The target is the tRNA threonylcarbamoyladenosine biosynthesis protein TsaE, from the Terrabacteria group.

Target sequence: MGKSINIISHSPEETVKIGTKIAPFIGIGKIVYLNGDLGTGKTTLVQGITSYYNCLQRAKSPTFIIISSYKGDIQVHHCDLFRINNSEEIFDLSIEEYLETGNLIIEWPEKASIYLPPPTLEINFKHTSSDTNRNIILYSENEELIDAI

Starting minibinder sequence: DDDDDEEREERFERLKRRLTEYVRELNSPNYDPEEVEELMERILELIEELLEEIGDDDDRIDRLALQFWYRYMRRQYRLFRRRHPRHFDDDDQ

Backbone model:
């Protein structure tokens, strides 16, 4: 029932533009999963999302802090679960409260996948043979959302 | 005769399917607000049923998960109601 599209990004600027294109579909109360290896791309895409919502600060990786929130037209909550050790730690974060004021963009969702609600959009970043190119695969259970992107 | 673990696991899988259905329906460009509201209410009812059936300490992780999903769905329901206020000015009310 779901649908995917594959977009090749040739630069960080193209990745930012992809983030800007998806932002209208992930407003208040929506969850996005970001999957992919350590490195660039995930936070760069979040910069496109925060730019679309006119957030006051440029998005940066929240790995050390776990959740960073950026205030704009809505709040963009960027959550990185890389450092949690047990899936149960997700309950201490009260992530459901963040959805009242904005979206929630989760990196490394598999660290707590048993407890996370299904996402509106799941994004997979894959390297290509080029160091600068990325395959960015957008998936949603809602095919019409993918068609509209 | 009654295997509570197997029945509970089936209800958890049904809950996950309904949550996925909710995400799919809500993100359709022309979703029916009444259908989405009904689905959320059914999900809340299922979570409440599972919470009533779950035991004490042996099911701590399941209880934490159900409590989280309950709070999640209640917050989603509140957000949904704010985006779809009832019509009081319907001419044929």
């Amino acid at each position: 029932m779901g649908k995917s599209i594959n977009i090749i990004s040739h630069s960080p600027e193209e990745t930012v533009k992809i983030g800007t294109k998806i932002a209208p579909f992930i407003g208040i109360g929506k969850i996005v999963y970001l999957n992919g290896d350590l490195g660039t791309g995930k936070t760069t895409l979040v910069q496109g999302i925060t730019s679309y919502y006119n957030c006051l600060q440029r998005a940066k990786s929240p790995t050390f802090i776990i959740i960073s929130s950026y205030k704009g037209d809505i709040q963009v909550h960027h959550c990185d679960l890389f450092r949690i050790n047990n899936s149960e730690e997700i309950f201490d974060l009260s992530i459901e409260e963040y959805l009242e004021t904005g979206n929630l963009i989760i990196e490394w969702p598999e660290k707590a996948s048993i407890y996370l609600p299904p996402p509106t959009l799941e994004i997979n970043f894959k390297h290509t043979s080029s160091d600068t190119n990325r395959n960015i695969i957008l998936y949603s259970e809602n095919e019409e959302l993918i068609d509209a992107i | 005769d009654d295997d509570d673990d197997e029945e509970r696991e089936e209800r958890f899988e049904r809950l996950k399917r309904r949550l996925t259905e909710y995400v799919r329906e809500l993100n359709s460009p022309n979703y029916d607000p009444e259908e989405v509201e009904e689905l959320m209410e059914r999900i809340l009812e299922l979570i409440e049923e599972l919470l009533e059936e779950i035991g004490d300490d042996d099911d701590r992780i399941d209880r934490l998960a159900l409590q989280f999903w309950y709070r999640y769905m209640r917050r989603q329901y509140r957000l949904f109601r704010r985006r779809h206020p009832r019509h009081f000015d319907d001419d044929d009310q």

All structures and binding effects described here come from computation rather than measurement.

The first parent is the starting binder, which cannot be placed reliably on the target, so its residues have no assignable contacts. Do the binder substitutions N27L in helix 1 and L64W and R75Y in helix 3 leave binding increased, decreased or unchanged?

Prediction: Decreased. All three add hydrophobic surface, yet the design finds no definite site. Greasier side chains probably help only where they meet a matching surface.

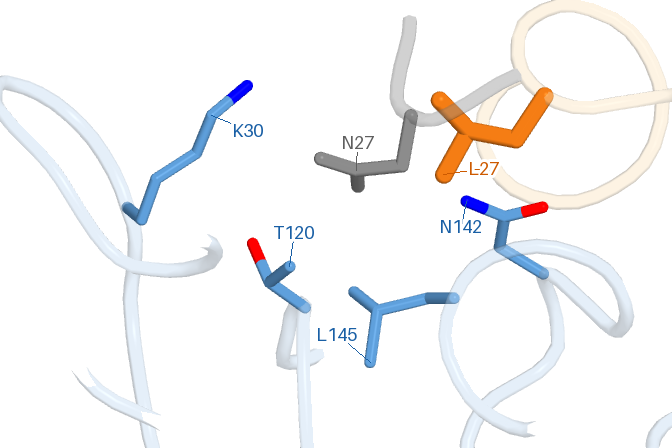
Binder substitution N27L with target K30, T120, N142 and L145, showing the old side chain in gray, the new one in orange and the target residues in blue. Throughout, dashed lines are the polar contacts of just the one model drawn; the text follows the consensus of the predictions, so the two can differ.

How would you characterise the impact on the bound state of L64V, F68Y and R71L, all in the binder's helix 3?

Prediction: The bound state is destabilised. The design shortens one side chain, adds a hydroxyl to another and removes a positive charge. Its placement stays uncertain, so contacts cannot explain the loss.

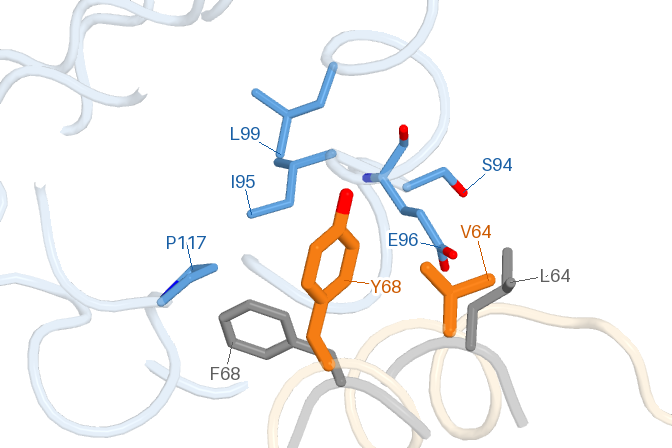
F68Y and L64V with target S94, I95, E96, L99 and P117, the parent overlaid on the new pose.

Is S28I in a binder loop, together with Y72F and R75D in helix 3, likely to strengthen binding?

Prediction: No, the combination is expected to weaken it. Two hydroxyls disappear and a charge is reversed, but no dependable interface emerges to show which change matters.

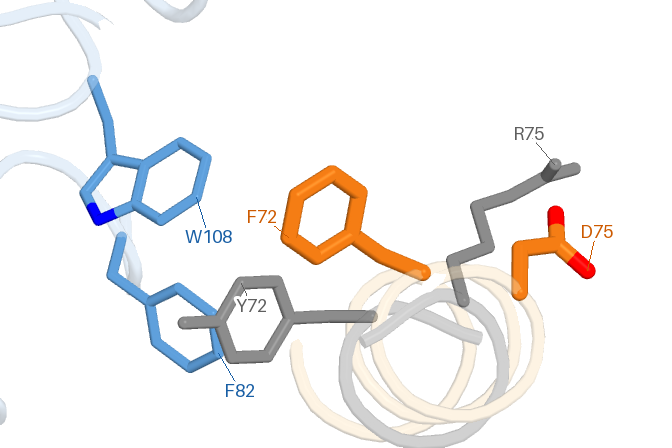
Y72F and R75D with target F82 and W108, the parent overlaid on the new pose.

True or false: a design with P29A in the binder's loop and L64K and F68L in helix 3 would outperform the parent in binding the target?

Prediction: False, it would underperform, again without a settled position. Losing proline may loosen the loop, while the other substitutions trade away nonpolar surface; their effects cannot be separated.

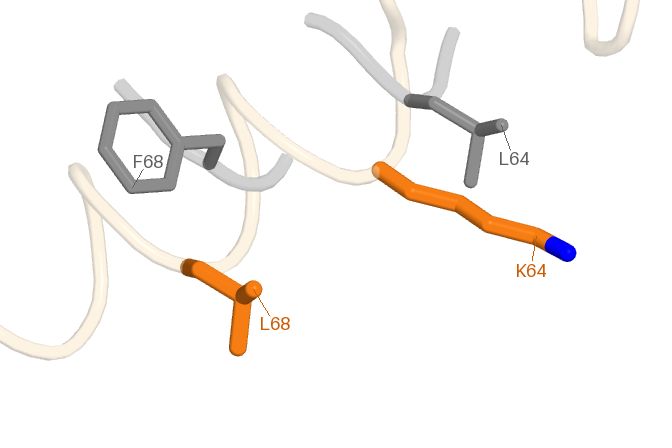
F68L and L64K, with the parent overlaid on the new pose and no target residue near enough to draw.

How does a design with L19R in binder helix 1 and A65I and Q76Y in helix 3 stack up against the parent on binding?

Prediction: Behind it. Each new side chain is larger, and one puts charge in place of a leucine. Crowding is conceivable, but the docking is too uncertain to tell.

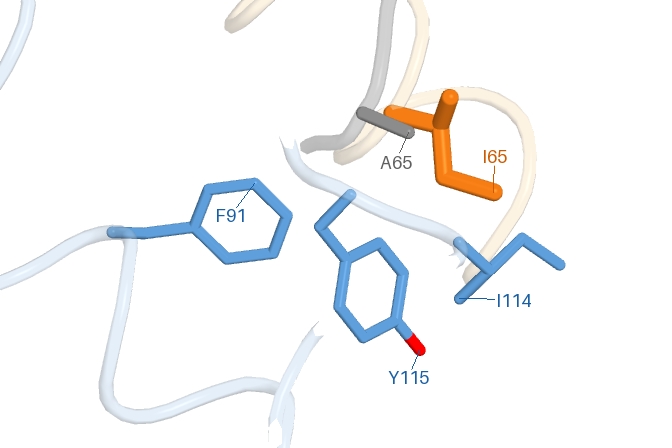
A65I with target F91, I114 and Y115.

How is binding affected by N27P at the end of binder helix 1, combined with R71Y and R78P in helix 3?

Prediction: Negatively. No clear binding mode appears. Proline cannot donate a backbone hydrogen bond, so R78P could disrupt its helix, although this design does not isolate that effect.

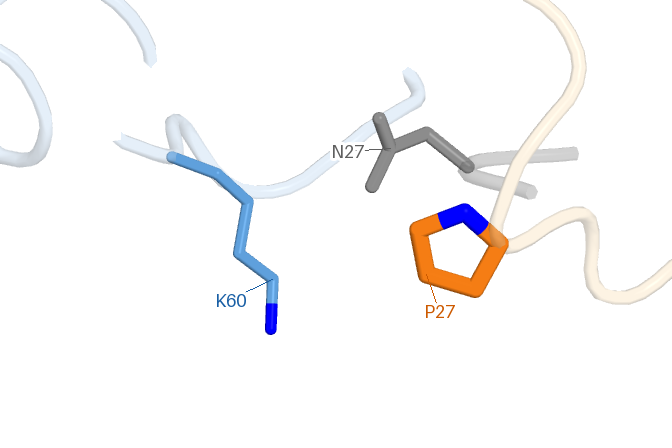
N27P with target K60, the parent overlaid on the new pose.

W69K alone replaces a large aromatic ring in binder helix 3 with a flexible, charged chain. Would you classify binding as increased, decreased or unchanged?

Prediction: Decreased. The loss belongs to this one substitution, suggesting that the tryptophan is useful. Without a trustworthy pose, it is unclear whether it serves the binder's fold or the interface.

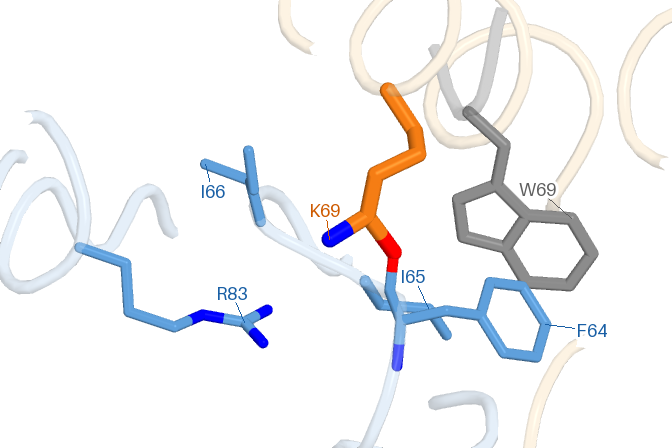
W69K with target F64, I65, I66 and R83, the parent overlaid on the new pose.

What happens to the bound state with S28D in the binder's loop and F68M and Y72W in helix 3?

Prediction: It is essentially unaltered, and the parent stays. The site remains unresolved. Both helix positions keep sizeable, largely nonpolar side chains, which may be tolerated, though opposing effects could also cancel.

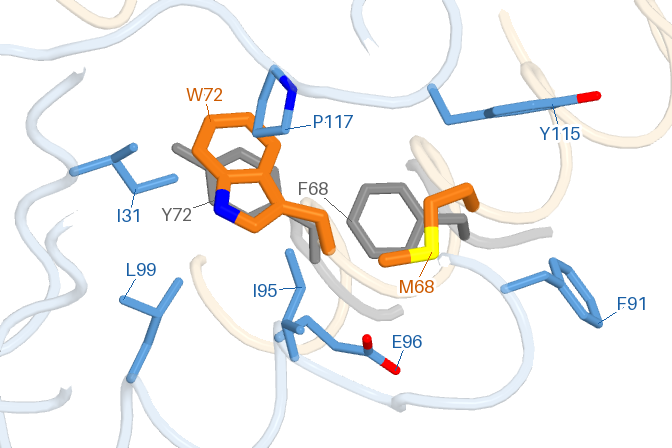
Y72W and F68M with target I31, F91, I95, E96, L99, Y115 and P117.

Are L19K in binder helix 1 and R71S and R75K in helix 3 likely to strengthen binding?

Prediction: No, they probably weaken it. There are no firm contacts to interpret. As with L19R, a charge at binder position 19 accompanies a loss, which hints at a nonpolar preference without proving one.

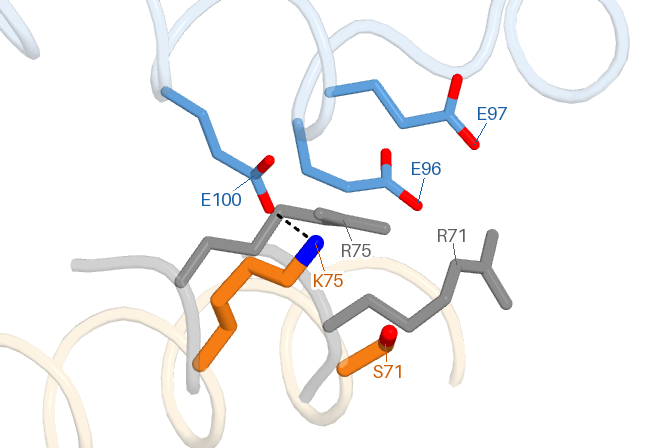
R75K and R71S with target E96, E97 and E100.

Binder R75, in helix 3, has no established partner in the parent. True or false: the R75H design would bind the target better?

Prediction: False, the two would roughly tie. This design does take up a definite position, with H75 resting against target E96 and E100 and hydrogen bonding to the E96 backbone. Identifiable contacts evidently need not bring a gain, and the substitution is not kept.

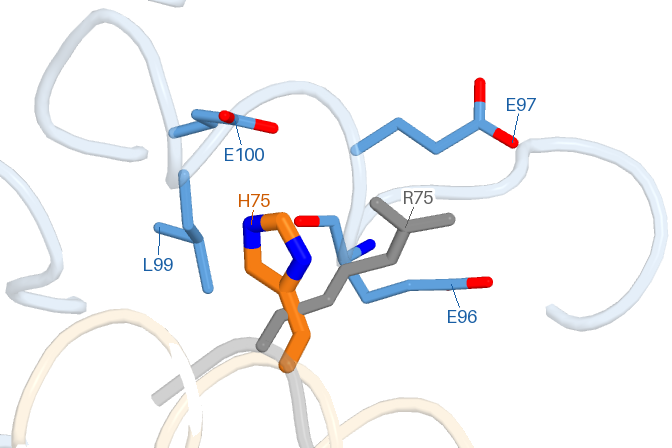
R75H with target E96, E97, L99 and E100.

Where does a design with T20W in binder helix 1 and L64F and Q76H in helix 3 stand against the parent on binding?

Prediction: Behind it. The added rings fail to anchor the binder at a clear site. Rigid side chains can be hard to accommodate, but no individual substitution can be blamed.

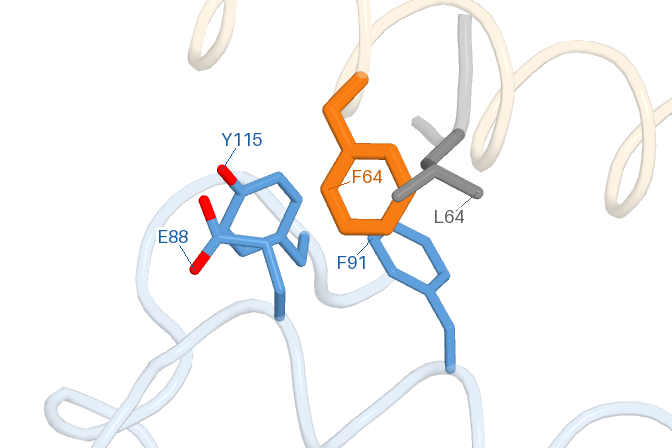
L64F with target E88, F91 and Y115.

How is binding affected by R78Y alone, which exchanges a positive side chain in binder helix 3 for a neutral aromatic one?

Prediction: Negatively. The complex remains poorly defined. Arginine's charge may help attract acidic target residues, an inference from chemistry that this design's contacts cannot confirm.

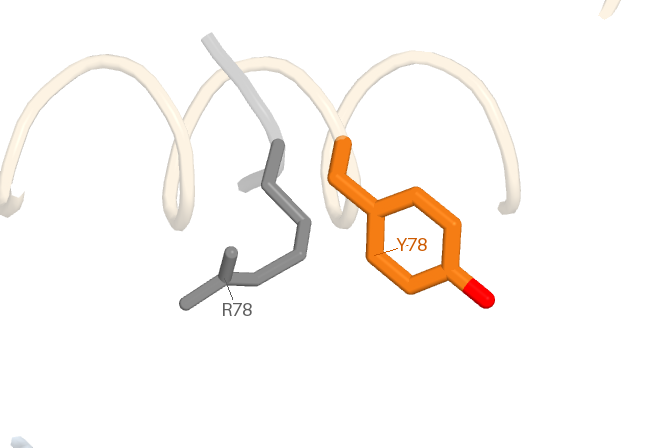
R78Y, with the parent overlaid on the new pose and no target residue within drawing range.

N27F puts an aromatic ring in place of a small amide at the end of binder helix 1. Is binding increased, decreased or unchanged?

Prediction: Decreased, with no reliable placement. Designs carrying leucine or proline here also lose, and this isolated substitution suggests that asparagine's hydrogen bonding ability is worth keeping.

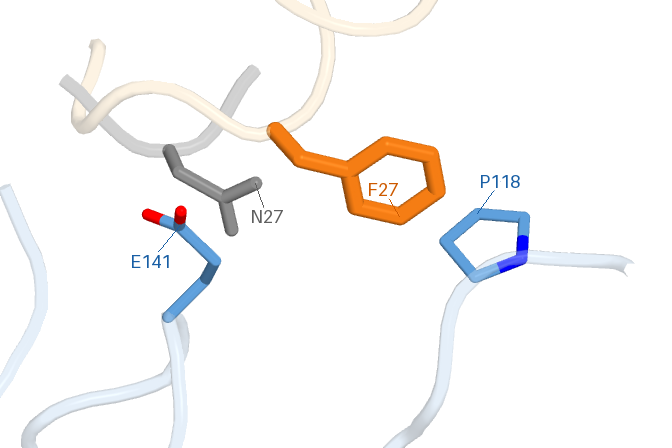
N27F with target P118 and E141, the parent overlaid on the new pose.

R83M removes a positive charge late in binder helix 3 while keeping a long, flexible side chain. How would you characterise its impact on the bound state?

Prediction: The bound state is greatly stabilised, and this design becomes the parent. The binder now adopts a well-defined pose, yet M83 makes no persistent contact with the target, so its own contacts do not explain the gain. The effect may be indirect, perhaps through reduced repulsion in an arginine-rich stretch of the binder.

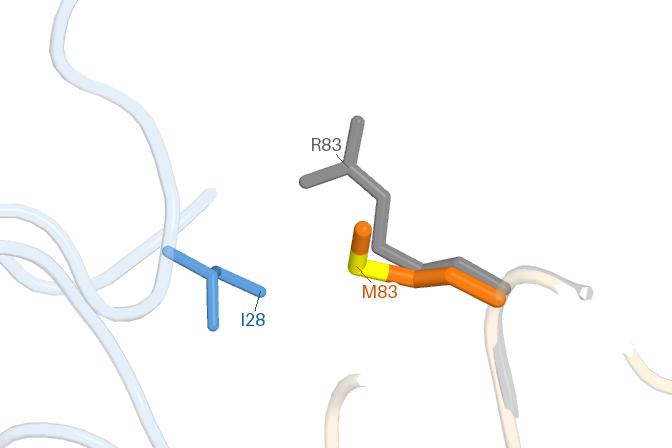
R83M with target I28.

In the new parent's helix 3, F68 touches target F91, I95, E96 and P117. Binder R75 lies against target E96, E97 and E100, forming salt bridges with the latter two, while binder D3 in helix 1 has no lasting contact. Are D3A, F68M and R75I together likely to strengthen binding?

Prediction: Yes, likely, and all three pass into the parent. M68 keeps target F91 and E96 and exchanges I95 and P117 for Y115. I75 gives up the salt bridges and sits against target E96, L99 and E100, while binder R82 picks up a salt bridge to E100. A3 still has no regular partner.

Flexible methionine may fit well between the target's aromatic rings, and isoleucine may suit the leucine and the carbon stems of the glutamates, with R82 making up for some lost charge pairing. The credit belongs to the set, especially since F68M also appears in an earlier tie.

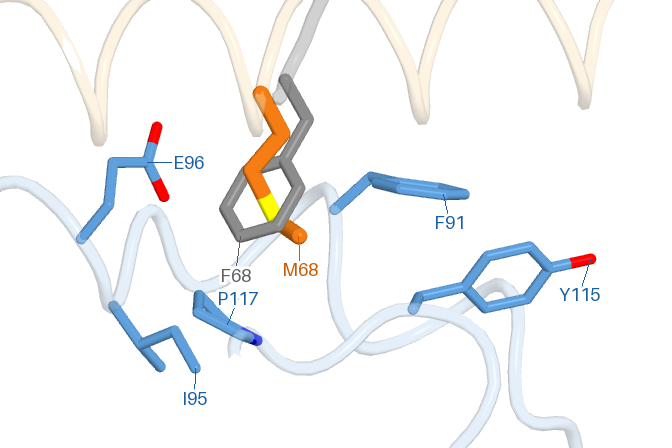
F68M with target F91, I95, E96, Y115 and P117.

In binder helix 1, K16 hydrogen bonds to the backbone of target L116, and L19 leans on target P118. Binder I47 in helix 2 has no consistent target contact. True or false: a design with K16Y, L19M and I47L would outperform the parent in binding?

Prediction: True, it would, and it becomes the parent. Y16 preserves the backbone hydrogen bond and adds packing against target P117 and P118. M19 still meets P118, and L47 gains no partner. Elsewhere, binder V23 reaches target T120, binder Y72 reaches target I31, and binder I75 trades target E96 for E97. Binder M68 and W69 stop packing against target Y115.

Aromatic rings sit well against prolines, so tyrosine plausibly adds nonpolar contact without sacrificing the polar one. Its contribution is not separated from those of the other substitutions, however.

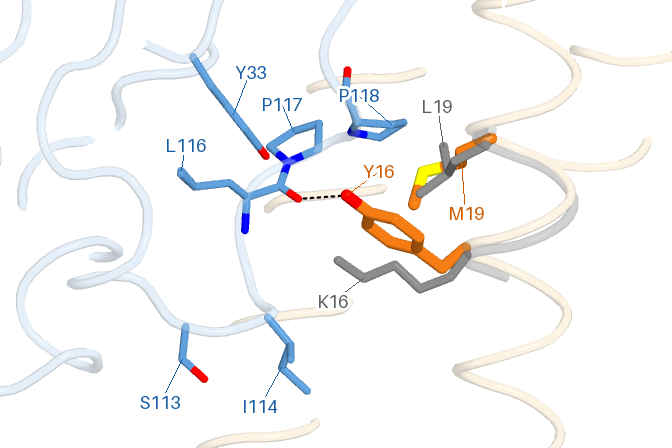
K16Y and L19M with target Y33, S113, I114, L116, P117 and P118.

Binder I61, early in helix 3, nestles against target E88 and Y115. How does the I61T design stack up against the parent on binding?

Prediction: Far behind it, so the parent stays. T61 touches both residues and even adds a hydrogen bond to E88. Binder M68 and W69 regain packing with target Y115 and binder I75 with target E96, while binder V23 loses target T120.

These contacts alone hardly account for so large a drop. Threonine is smaller and more polar, so it probably covers the tyrosine less well, and a hydrogen bond that competes with water may repay little.

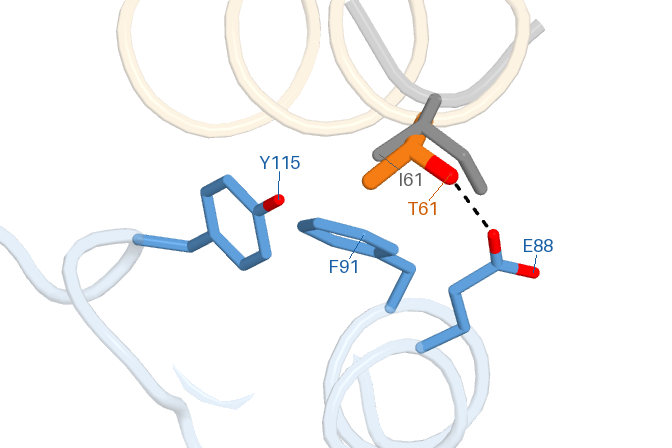
I61T with target E88, F91 and Y115.

The binder's loop residue P29 touches target E144. In helix 3, binder A65 sits against target F91 and Y115, and binder M68 against target F91 and E96. How is binding affected by P29A, A65W and M68D?

Prediction: Very negatively, and the design is set aside. It no longer has a dependable position on the target. Tryptophan may overfill the space that alanine occupies, and aspartate would put negative charge beside a hydrophobic ring and a glutamate. Either could be costly, as could a looser loop, but the design does not distinguish them.

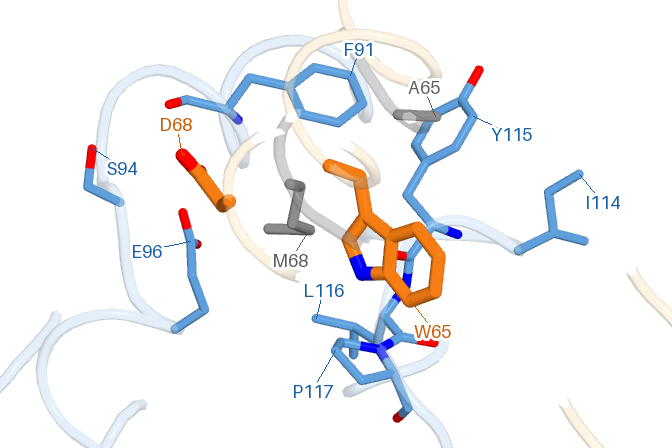
M68D and A65W with target F91, S94, E96, I114, Y115, L116 and P117, the new design overlaid on the parent's pose.

The best design overall carries D3A, K16Y, L19M, I47L, F68M, R75I and R83M. It is predicted to bind far better than the start, through a confidently modelled interface.

Final sequence: DDADDEEREERFERLYRRMTEYVRELNSPNYDPEEVEELMERILELLEELLEEIGDDDDRIDRLALQMWYRYMRIQYRLFRRMHPRHFDDDDQ

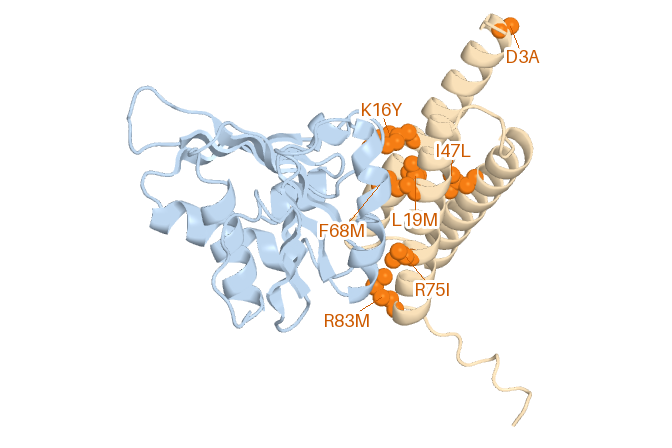
The whole final complex, with the target in pale blue, the binder in pale orange and the side chains that differ from the start as orange spheres.

The predictions favor a binder whose helix 3 lays nonpolar side chains across the target's F91, Y115 and L99. Binder I61, L64, A65 and M68 cover the two rings, with a hydrophobic residue preferred at 61 and, less certainly, a small one at 65. Farther along, binder Y72 meets target I31, L99 and P117, binder I75 also meets L99, and binder L79 meets target I28.

Polar groups border this strip. Binder W69 and Q76 hydrogen bond to the backbones of target Y115 and G29, respectively. Binder R60, R71 and R78 form salt bridges with target E88, E96 and E100, in that order, which offers a reason for the cost of R78Y.

On helix 1, the predictions favor an aromatic hydrogen bond donor at binder position 16 and nonpolar residues at 19 and 23, gathered around target P118. Binder T20 and R24 touch target E141, and binder R24, N27 and S28 hydrogen bond to target N142. Binder N27 also bonds to target K30, consistent with a preference for a small polar side chain there. Methionine is strongly favored over arginine at binder position 83, despite having no steady partner.

The clearest things to avoid in the binder are threonine at 61, lysine at 69, phenylalanine at 27 and tyrosine at 78, each of which weakens predicted binding on its own. The combined substitutions argue more tentatively against charge at 19, 64 or 68, bulk at 65 and proline within helix 3.